# Side-chain replacements in a nanobody against a Microbulbifer antitoxin domain

The target was an antitoxin Xre-like helix-turn-helix domain-containing protein from an unclassified Microbulbifer, possibly a single domain of it.

Target sequence: MAIPAHAPQVSEDQVLLEAVLNTADHLGFKKKELSEIIHLDERTLRRRSGLAPQSAEGQLALLLVRAYRSAFVLMGGEEGARTWFATANRAL

Starting nanobody, numbered sequentially along the chain: QVQLQESGGGLVQAGDSLRLSCAASGRGSPLLVMGWFRQAPGKEREFVAASDSIDSRTDSVKGRFTISRNNAKNTVYLQMNSLKPEDTAVYYCVAIFLSKKQKQKKHSFHIYWGQGTQVTVSS

Predicted starting complex, target first:
Amino acid sequence: MAIPAHAPQVSEDQVLLEAVLNTADHLGFKKKELSEIIHLDERTLRRRSGLAPQSAEGQLALLLVRAYRSAFVLMGGEEGARTWFATANRAL
Amino acid sequence: QVQLQESGGGLVQAGDSLRLSCAASGRGSPLLVMGWFRQAPGKEREFVAASDSIDSRTDSVKGRFTISRNNAKNTVYLQMNSLKPEDTAVYYCVAIFLSKKQKQKKHSFHIYWGQGTQVTVSS
Repeated sequence: MAIPAHAPQVSEDQVLLEAVLNTADHLGFKKKELSEIIHLDERTLRRRSGLAPQSAEGQLALLLVRAYRSAFVLMGGEEGARTWFATANRAL
Repeated sequence: QVQLQESGGGLVQAGDSLRLSCAASGRGSPLLVMGWFRQAPGKEREFVAASDSIDSRTDSVKGRFTISRNNAKNTVYLQMNSLKPEDTAVYYCVAIFLSKKQKQKKHSFHIYWGQGTQVTVSS
């Protein structure tokens, strides 16, 4: 089978949206906060219509996922990342 | 406060090379992602390349462009070889930092953009 291992069987738009939403959930961000970070229409987030990877918003979302993974590695996993973000945010 | 300063743009001939630099100043750590977008006249902004703070390796993107990063200087570079007229655009530096809100608002990743540097490639 010569097909790449990315997820062409599920819309790439849907895969990216799910990855961004999972990232926000792991960090404890609300959808409104996520929409402000990546300049994404909040309605798109609420309706789960997808997020095109080739769009500017999609690429910003990919960068946010990459930033989370970097923080995850640097902070010693999910619990470390949560502790680090909570310490930097005085009023959780 | 984070400031991004791009440099290295200009007017060149097709086939030439340019190296763009973007230095982040202000609150530097943790600087999680740095990269480049570009916007040509009449077109939507387009992703070019990005590098993570935990992976400083050089990546080749778009076949002719290479991104690299110096974590100690919070600086990202875009080496652009074999430039073509379609590469003409404003190139924007982007960086993602963890940011702390002043009034007990949530902390989150913030995306910071540079002012942009013009790259013009004539035939």

All structures and changes in binding described here were computed, not measured.

## Step 1: Leu32Ala/Ser108Asp

In the starting binder, Leu32 of CDR1 lay against target Ala67 and Ser70, and Ser108 of CDR3 met target Phe29. With Leu32Ala/Ser108Asp, predicted affinity was lower, and the starting design remained the running best. The variant could not be placed reliably on the target. Shortening the leucine or putting a charge beside an aromatic ring could each have been responsible.

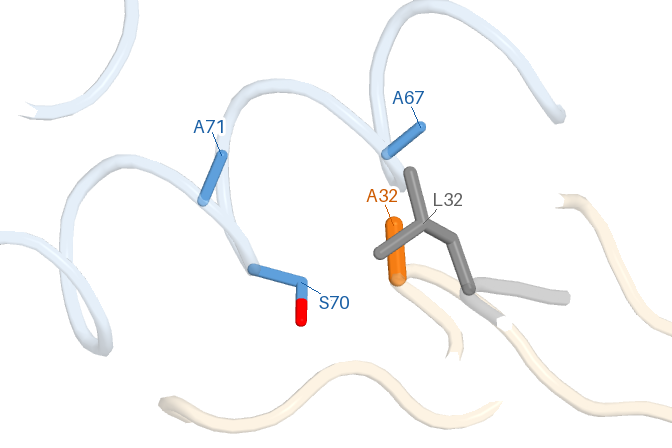
Leu32Ala near target Ala67, Ser70 and Ala71, with the old side chain gray, the new one orange and target residues blue. Throughout, dashed lines are the polar contacts of just the one model drawn; the text follows the consensus of the predictions, so the two can differ.

## Step 2: Ala50Asp

Ala50 in the binder's CDR2 only grazed target Leu63 and Arg66. Its replacement by aspartate was predicted to bind worse and was dropped. No dependable binding geometry emerged. Although aspartate can pair with arginine, the cost of burying a carboxylate beside target Leu63 probably outweighed any such attraction.

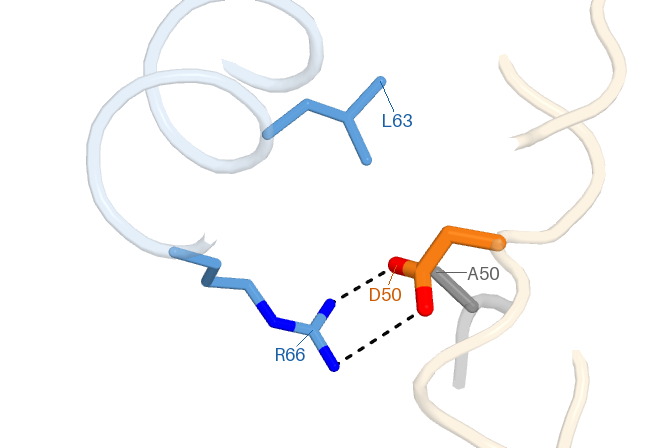
Ala50Asp beside target Leu63 and Arg66.

## Step 3: Leu32Asp/Ala50Val/Phe109Met

Alongside Leu32 and Ala50, this step altered the binder's CDR3 residue Phe109, which rested on target Leu27, Leu64, Ala67 and Tyr68. The variant was expected to be a weaker binder and was not kept. Its placement was uncertain. A charge at position 32 seemed poorly suited to a largely nonpolar patch, but the other replacements may also have contributed.

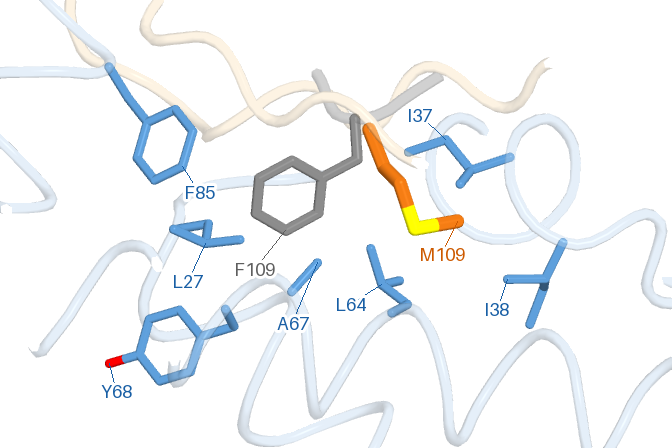
Phe109Met laid onto the earlier design's pose, near target Leu27, Leu64, Ala67 and Tyr68.

## Step 4: Ser53Arg/His107Phe

The binder's Ser53, in CDR2, brushed target Ser70 and Leu74, while His107, in CDR3, had no consistent partner. Predicted affinity was higher with Ser53Arg/His107Phe, which became the running best.

The binder shifted on the target. Arg53 lay against target Leu74, Phe107 reached target Ala81, Trp84 and Phe85, and binder Lys100 gained a hydrogen bond to the backbone of target Thr87. Engaging aromatic side chains with a previously idle position plausibly helped, although neither replacement was tested alone.

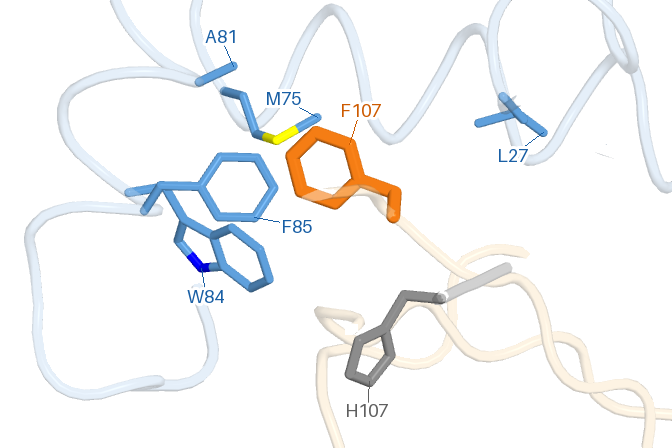
His107Phe near target Ala81, Trp84 and Phe85, with the old binder laid onto the new pose.

## Step 5: Gly28Asn/Pro30Ile/Ser56Arg

In the binder's CDR1, Pro30 touched target Leu92, whereas Gly28 made no lasting contact, and neither did Ser56 in CDR2. Replacing all three left predicted affinity about the same, and the running best stood. Ile30 took over the contact with target Leu92, and Asn28 and Arg56 found no steady partners, so the interface apparently gained nothing new.

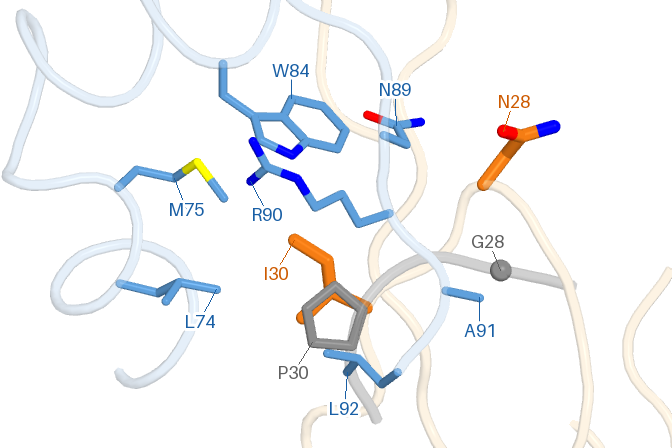
Pro30Ile and Gly28Asn, with target Leu74, Trp84 and Leu92 among the residues drawn.

## Step 6: Leu32Arg/Arg57Asp

Binder Leu32 now covered target Ala67, Ser70 and Ala71, and binder Arg57, in CDR2, lay against the like-charged target Arg66. Leu32Arg/Arg57Asp was predicted to bind far worse and was rejected. The complex had no reliable arrangement. Any relief of charge repulsion may have been overwhelmed by forcing a long, charged arginine onto the small helix residues that leucine had covered.

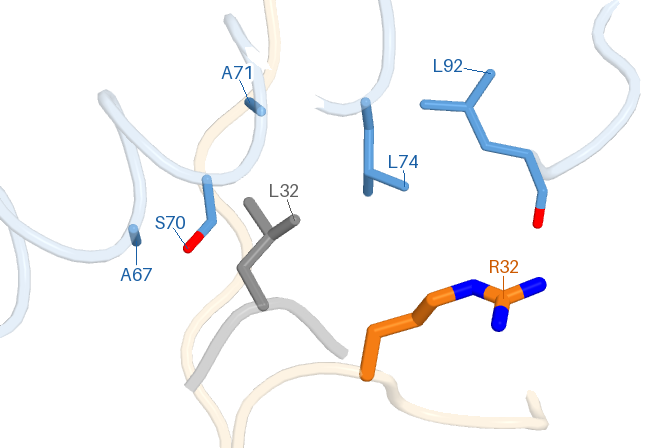
Leu32Arg laid onto the earlier design's pose, near target Ala67, Ser70 and Ala71.

## Step 7: Pro30Lys/Ser51Tyr/Ile96Phe

Before this step, binder Pro30 touched target Leu92, Ser51 in CDR2 skimmed target Arg66, and Ile96 in CDR3 sat on target Leu63 and Ala67. The triple replacement was expected to be a stronger binder and was carried forward.

In the shifted pose, Phe96 added target Leu64 to the isoleucine's contacts, Lys30 met target Leu74, and Tyr51 had no steady partner. Binder Leu98 reached target Ala71, and framework Trp113 reached target His39. The binder lost the Lys100 hydrogen bond, along with the contacts of Ile54 with target Leu74 and of Phe107 with target Phe85. Fuller coverage of the hydrophobic helix face by Phe96 was a plausible, though not isolated, cause.

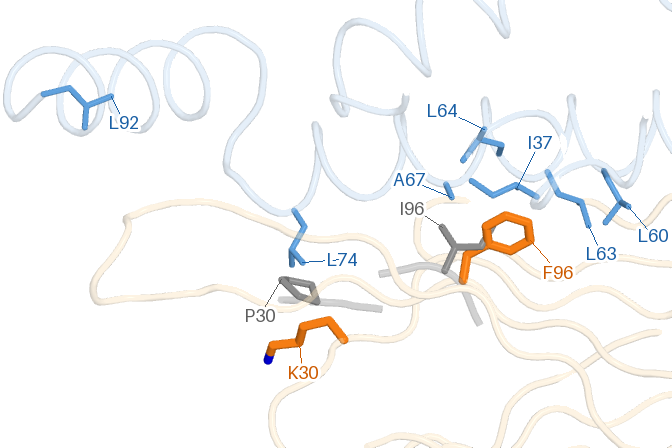
Ile96Phe and Pro30Lys, with target Leu63, Leu64, Ala67 and Leu74.

## Step 8: Phe109Ile

The ring of binder Phe109 spanned target Leu27, Phe29, Leu64, Ala67 and Tyr68. With isoleucine in its place, the design was predicted to bind better and became the running best, retaining the replacements from steps 4 and 7.

Ile109 kept only target Leu27, Ala67 and Tyr68, but the pose moved again. Binder Phe107 left target Trp84 and gained target Leu27 and Tyr68, while binder Ile54 recovered target Leu74. The smaller, branched side chain probably made room for Phe107 to settle against the helices, so the benefit seemed to come through its neighbors.

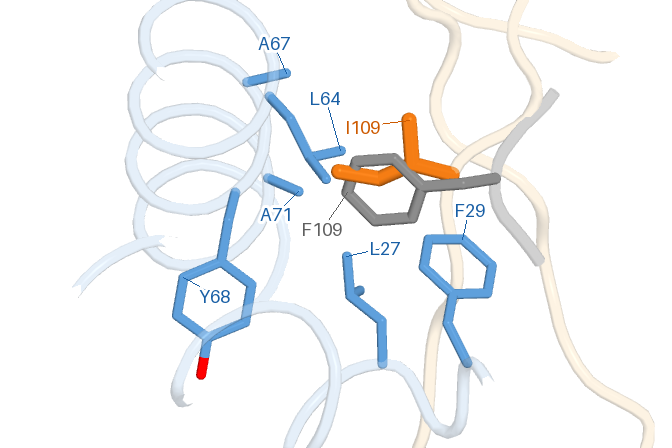
Phe109Ile among target Leu27, Phe29, Leu64, Ala67 and Tyr68.

## Step 9: Leu32Tyr/Val33Ala/Ser108Leu

In the binder's CDR1, Leu32 lay on target Ala67, Ser70 and Ala71, and Val33 on target Leu63, Arg66 and Ala67. Binder Ser108 only grazed target Leu27 and Phe29. Predicted affinity was much lower after the three replacements, which were discarded. No trustworthy pose was found. Enlarging one CDR1 side chain while shrinking the next may have spoiled their fit to the helix, and the effect of Leu108 could not be separated.

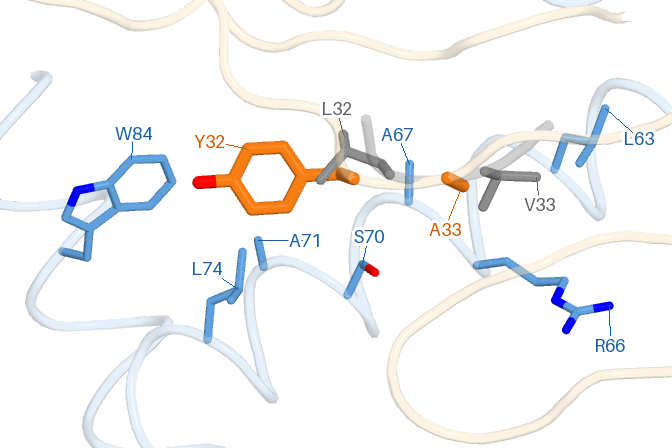
Leu32Tyr and Val33Ala along target Leu63, Arg66, Ala67, Ser70 and Ala71.

## Step 10: Ile54Glu/Arg57Asp/Leu98Gln

Binder Ile54, in CDR2, covered target Ser70, Val73 and Leu74, and Leu98, in CDR3, covered target Ala71 and Met75. Binder Arg57 was still near target Arg66. This combination was expected to be a weaker binder, so the running best was unchanged.

Glu54 lay against target Arg69 instead, Gln98 only brushed target Ala71, Leu74 and Met75, and Asp57 had no stable contact. The salt bridge from binder Asp59 to target Arg66 also disappeared. Exchanging hydrophobic side chains for polar ones likely cost useful packing.

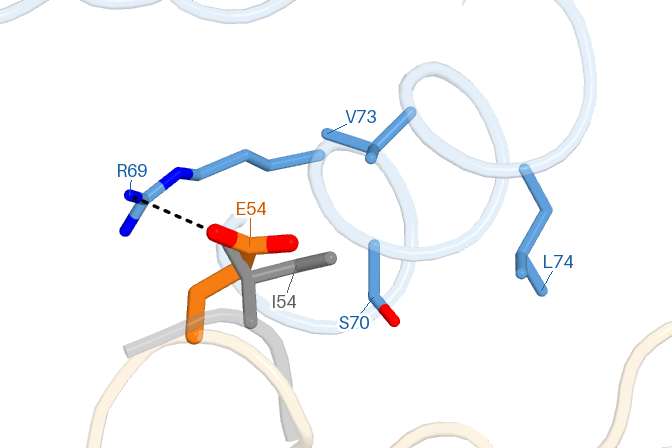
Ile54Glu near target Arg69, Ser70, Val73 and Leu74.

## Step 11: Asp59Ser

Asp59, in the binder's CDR2, formed a salt bridge with target Arg66. Serine there was predicted to bind about as well and was not adopted. Ser59 made only marginal contact with the arginine, while binder Ile109 picked up target Leu64. The bridge thus appeared dispensable, perhaps because binder Asp52 also paired with that arginine.

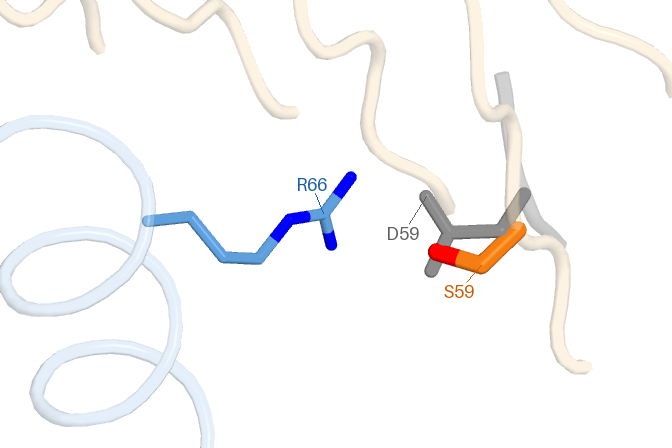
Asp59Ser beside target Arg66.

## Step 12: Gly35Gln/Asp59Glu/Phe96Tyr

Binder Gly35, in CDR1, was just within reach of target Leu63, Asp59 paired with target Arg66, and Phe96 sat on target Leu63, Leu64 and Ala67. The variant was expected to be a much weaker binder and was set aside. Its binding mode was unresolved. Because position 59 had tolerated serine, crowding by Gln35 or burial of the Tyr96 hydroxyl among leucines seemed likelier causes.

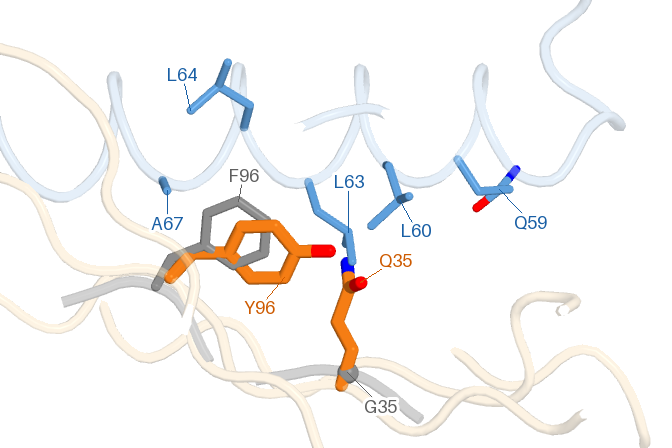
Phe96Tyr and Gly35Gln laid onto the earlier design's pose, near target Leu60, Leu63, Leu64 and Ala67.

## Step 13: Ser108Ala/Ile111Phe

In the binder's CDR3, Ser108 lightly touched target Leu27 and Phe29, and Ile111 rested on target Ile37. Ser108Ala/Ile111Phe had far lower predicted affinity and was not retained.

Ala108 had no steady partner, and Phe111 stayed on target Ile37 as the pose shifted. Binder Phe96 gained target Ile37, Ile109 gained target Ala71, and Trp113 formed a hydrogen bond to target His39, while Phe107 lost target Phe72. These contacts did not readily explain so large a decline.

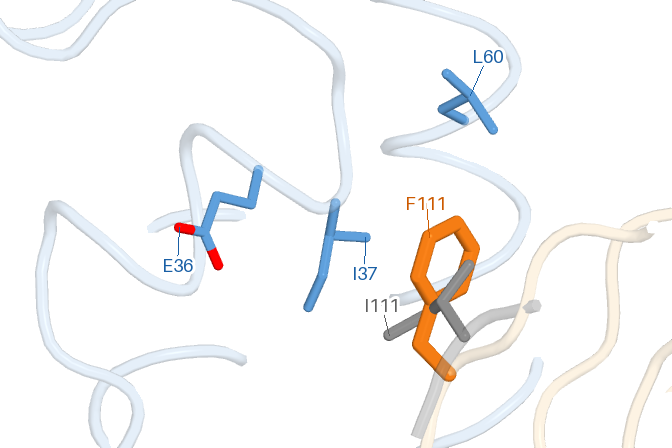
Ser108Ala/Ile111Phe at position 111, near target Glu36, Ile37 and Leu60.

## Step 14: Phe96Met/Ile109Met

Binder Phe96 contacted target Leu63, Leu64 and Ala67, and Ile109 contacted target Leu27, Ala67 and Tyr68. With methionine at both positions, the design was predicted to bind much worse, and the running best was kept.

Met96 preserved the same partners, but Met109 lay on target Phe29, Leu64 and Ala67 in an altered pose. Binder Phe107 exchanged target Tyr68 and Ala71 for Phe85, and Val33 lost target Leu63. A new salt bridge from binder Lys101 to target Glu33 evidently did not compensate. Hydrophobicity alone seemed insufficient, as flexible methionines may not hold neighboring residues in place.

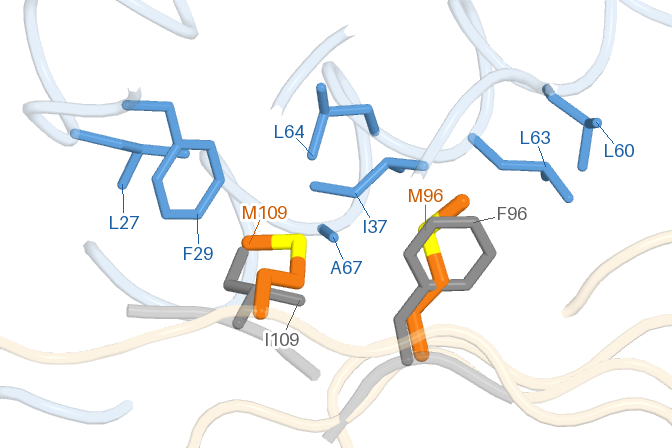
Ile109Met and Phe96Met among target Leu27, Phe29, Leu63, Leu64 and Ala67.

## Step 15: Leu32His/Arg53Phe/Ile54Met

Binder Leu32 and Ile54 together covered the target helix at Ala67, Ser70, Ala71, Val73 and Leu74, and Arg53 now only skimmed target Leu74. Replacing all three gave a much lower predicted affinity, and none of the changes was kept. The variant had no well-defined placement. Losing both branched aliphatic side chains probably disrupted the fit, though individual effects were unknown.

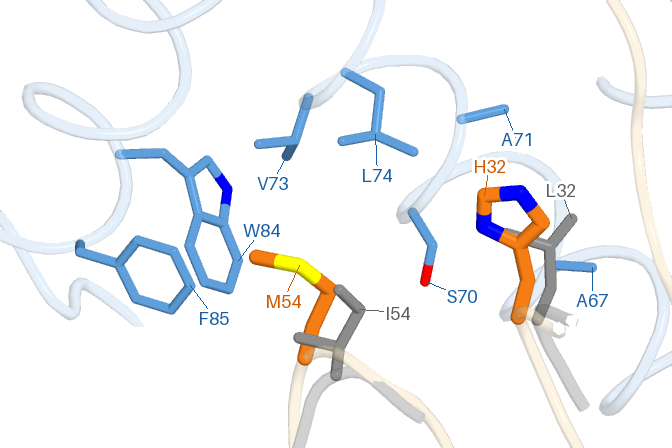
Ile54Met and Leu32His near target Ala67, Ser70, Ala71, Val73 and Leu74.

## Step 16: Leu32Thr/Phe96Val

Binder Leu32 and Phe96 shared target Ala67, with the leucine extending to target Ser70 and Ala71 and the ring to target Leu63 and Leu64. Leu32Thr/Phe96Val was expected to be a far weaker binder and was rejected. No reliable complex was obtained. Both new side chains were smaller and may have left the center of the interface underfilled.

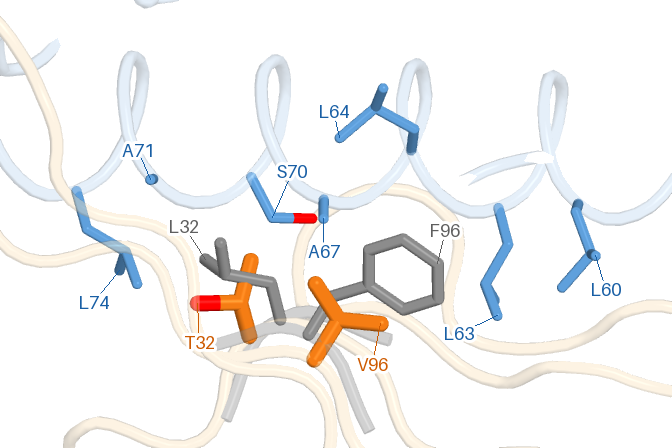
Leu32Thr and Phe96Val over target Leu63, Leu64, Ala67, Ser70 and Ala71.

## Step 17: Asp52Gly/Phe96Ile/Phe107Asp

In the binder, CDR2 residue Asp52 formed a salt bridge with target Arg66, Phe96 lay on target Leu63, Leu64 and Ala67, and Phe107 nestled among target Leu27, Tyr68, Ala71, Phe72 and Met75. Predicted affinity was far lower for this variant, which was dropped. Its pose was uncertain. Earlier designs had accommodated Ile96, so the lost bridge or a charge in the hydrophobic site of Phe107 were the stronger suspects.

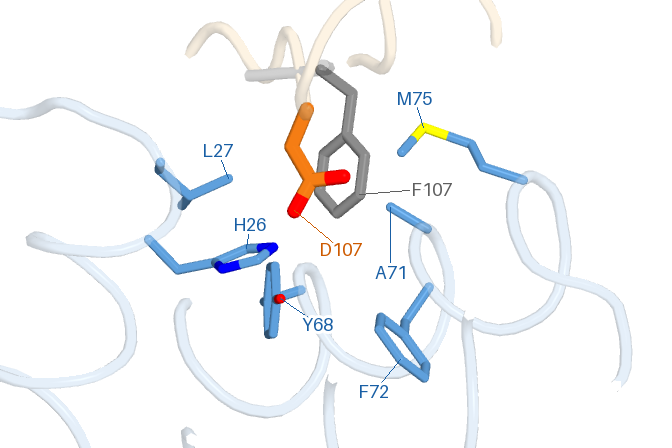
Phe107Asp among target Leu27, Tyr68, Ala71, Phe72 and Met75.

## Step 18: Arg57Gln

Binder Arg57 held its positive charge close to target Arg66. Neutral glutamine made little difference to predicted affinity, and the running best kept arginine. Gln57 made only glancing contact with target Arg66. The apparent repulsion had probably cost little, possibly because binder Asp52 and Asp59 offset it.

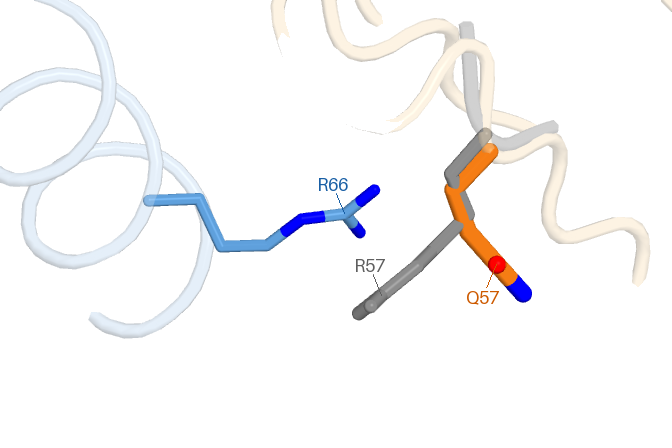
Arg57Gln beside target Arg66.

## Step 19: Gly35Phe/Phe107Thr

Binder Gly35 lay at the edge of contact with target Leu63, and Phe107 occupied the site lined by target Leu27, Tyr68, Ala71, Phe72 and Met75. The double replacement was predicted to bind far worse and was not carried forward. It could not be positioned with confidence. Threonine was probably too small and polar for the site, and a ring at position 35 may have found no room.

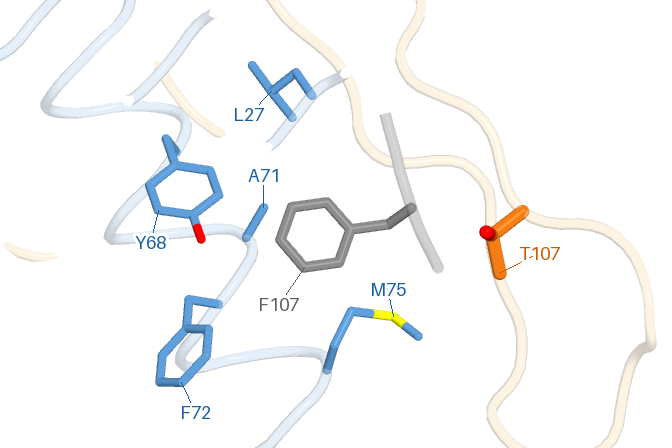
Phe107Thr laid onto the earlier design's pose, among target Leu27, Tyr68, Ala71, Phe72 and Met75.

## The resulting design and the target's preferences

The best design overall came from step 8 and carried Pro30Lys/Ser51Tyr/Ser53Arg/Ile96Phe/His107Phe/Phe109Ile. It was predicted to bind far better than the starting nanobody, with a confidently modelled interface.

Final sequence: QVQLQESGGGLVQAGDSLRLSCAASGRGSKLLVMGWFRQAPGKEREFVAAYDRIDSRTDSVKGRFTISRNNAKNTVYLQMNSLKPEDTAVYYCVAFFLSKKQKQKKFSIHIYWGQGTQVTVSS

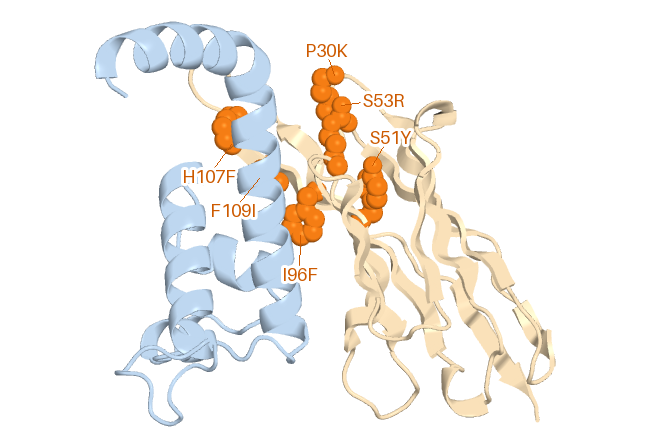
The whole final complex, with the target pale blue, the binder pale orange and side chains that differ from the start as orange spheres.

The predictions favored closely fitted hydrophobic coverage of the target's helical surface from Leu60 to Met75, together with Leu27. In the binder's CDR3, this meant phenylalanine at 96 over target Leu63, Leu64 and Ala67, phenylalanine at 107 against target Tyr68 and Phe72, and a compact isoleucine at 109. Only the last was isolated as a gain. Aliphatic side chains at binder positions 32, 33, 54 and 98 covered the rest of that helix face, and Ile111 met target Ile37. Framework Phe37, Phe47 and Trp113 extended the interface around target Gln59, Leu60 and His39.

Charge pairing appeared secondary. Binder Asp52 bridged to target Arg66 but was never replaced alone, and removing the charge at binder position 57 or 59 barely changed predicted affinity.

The predictions disfavored aspartate at binder position 50 directly. From combined replacements, they also argued against giving up Leu32, enlarging Gly35, putting small or polar residues at 107, making 54 and 98 polar, using methionine at both 96 and 109, or pairing Ala108 with Phe111. Above all, they favored nonpolar side chains sized to fit both the target and their neighbors in the binder.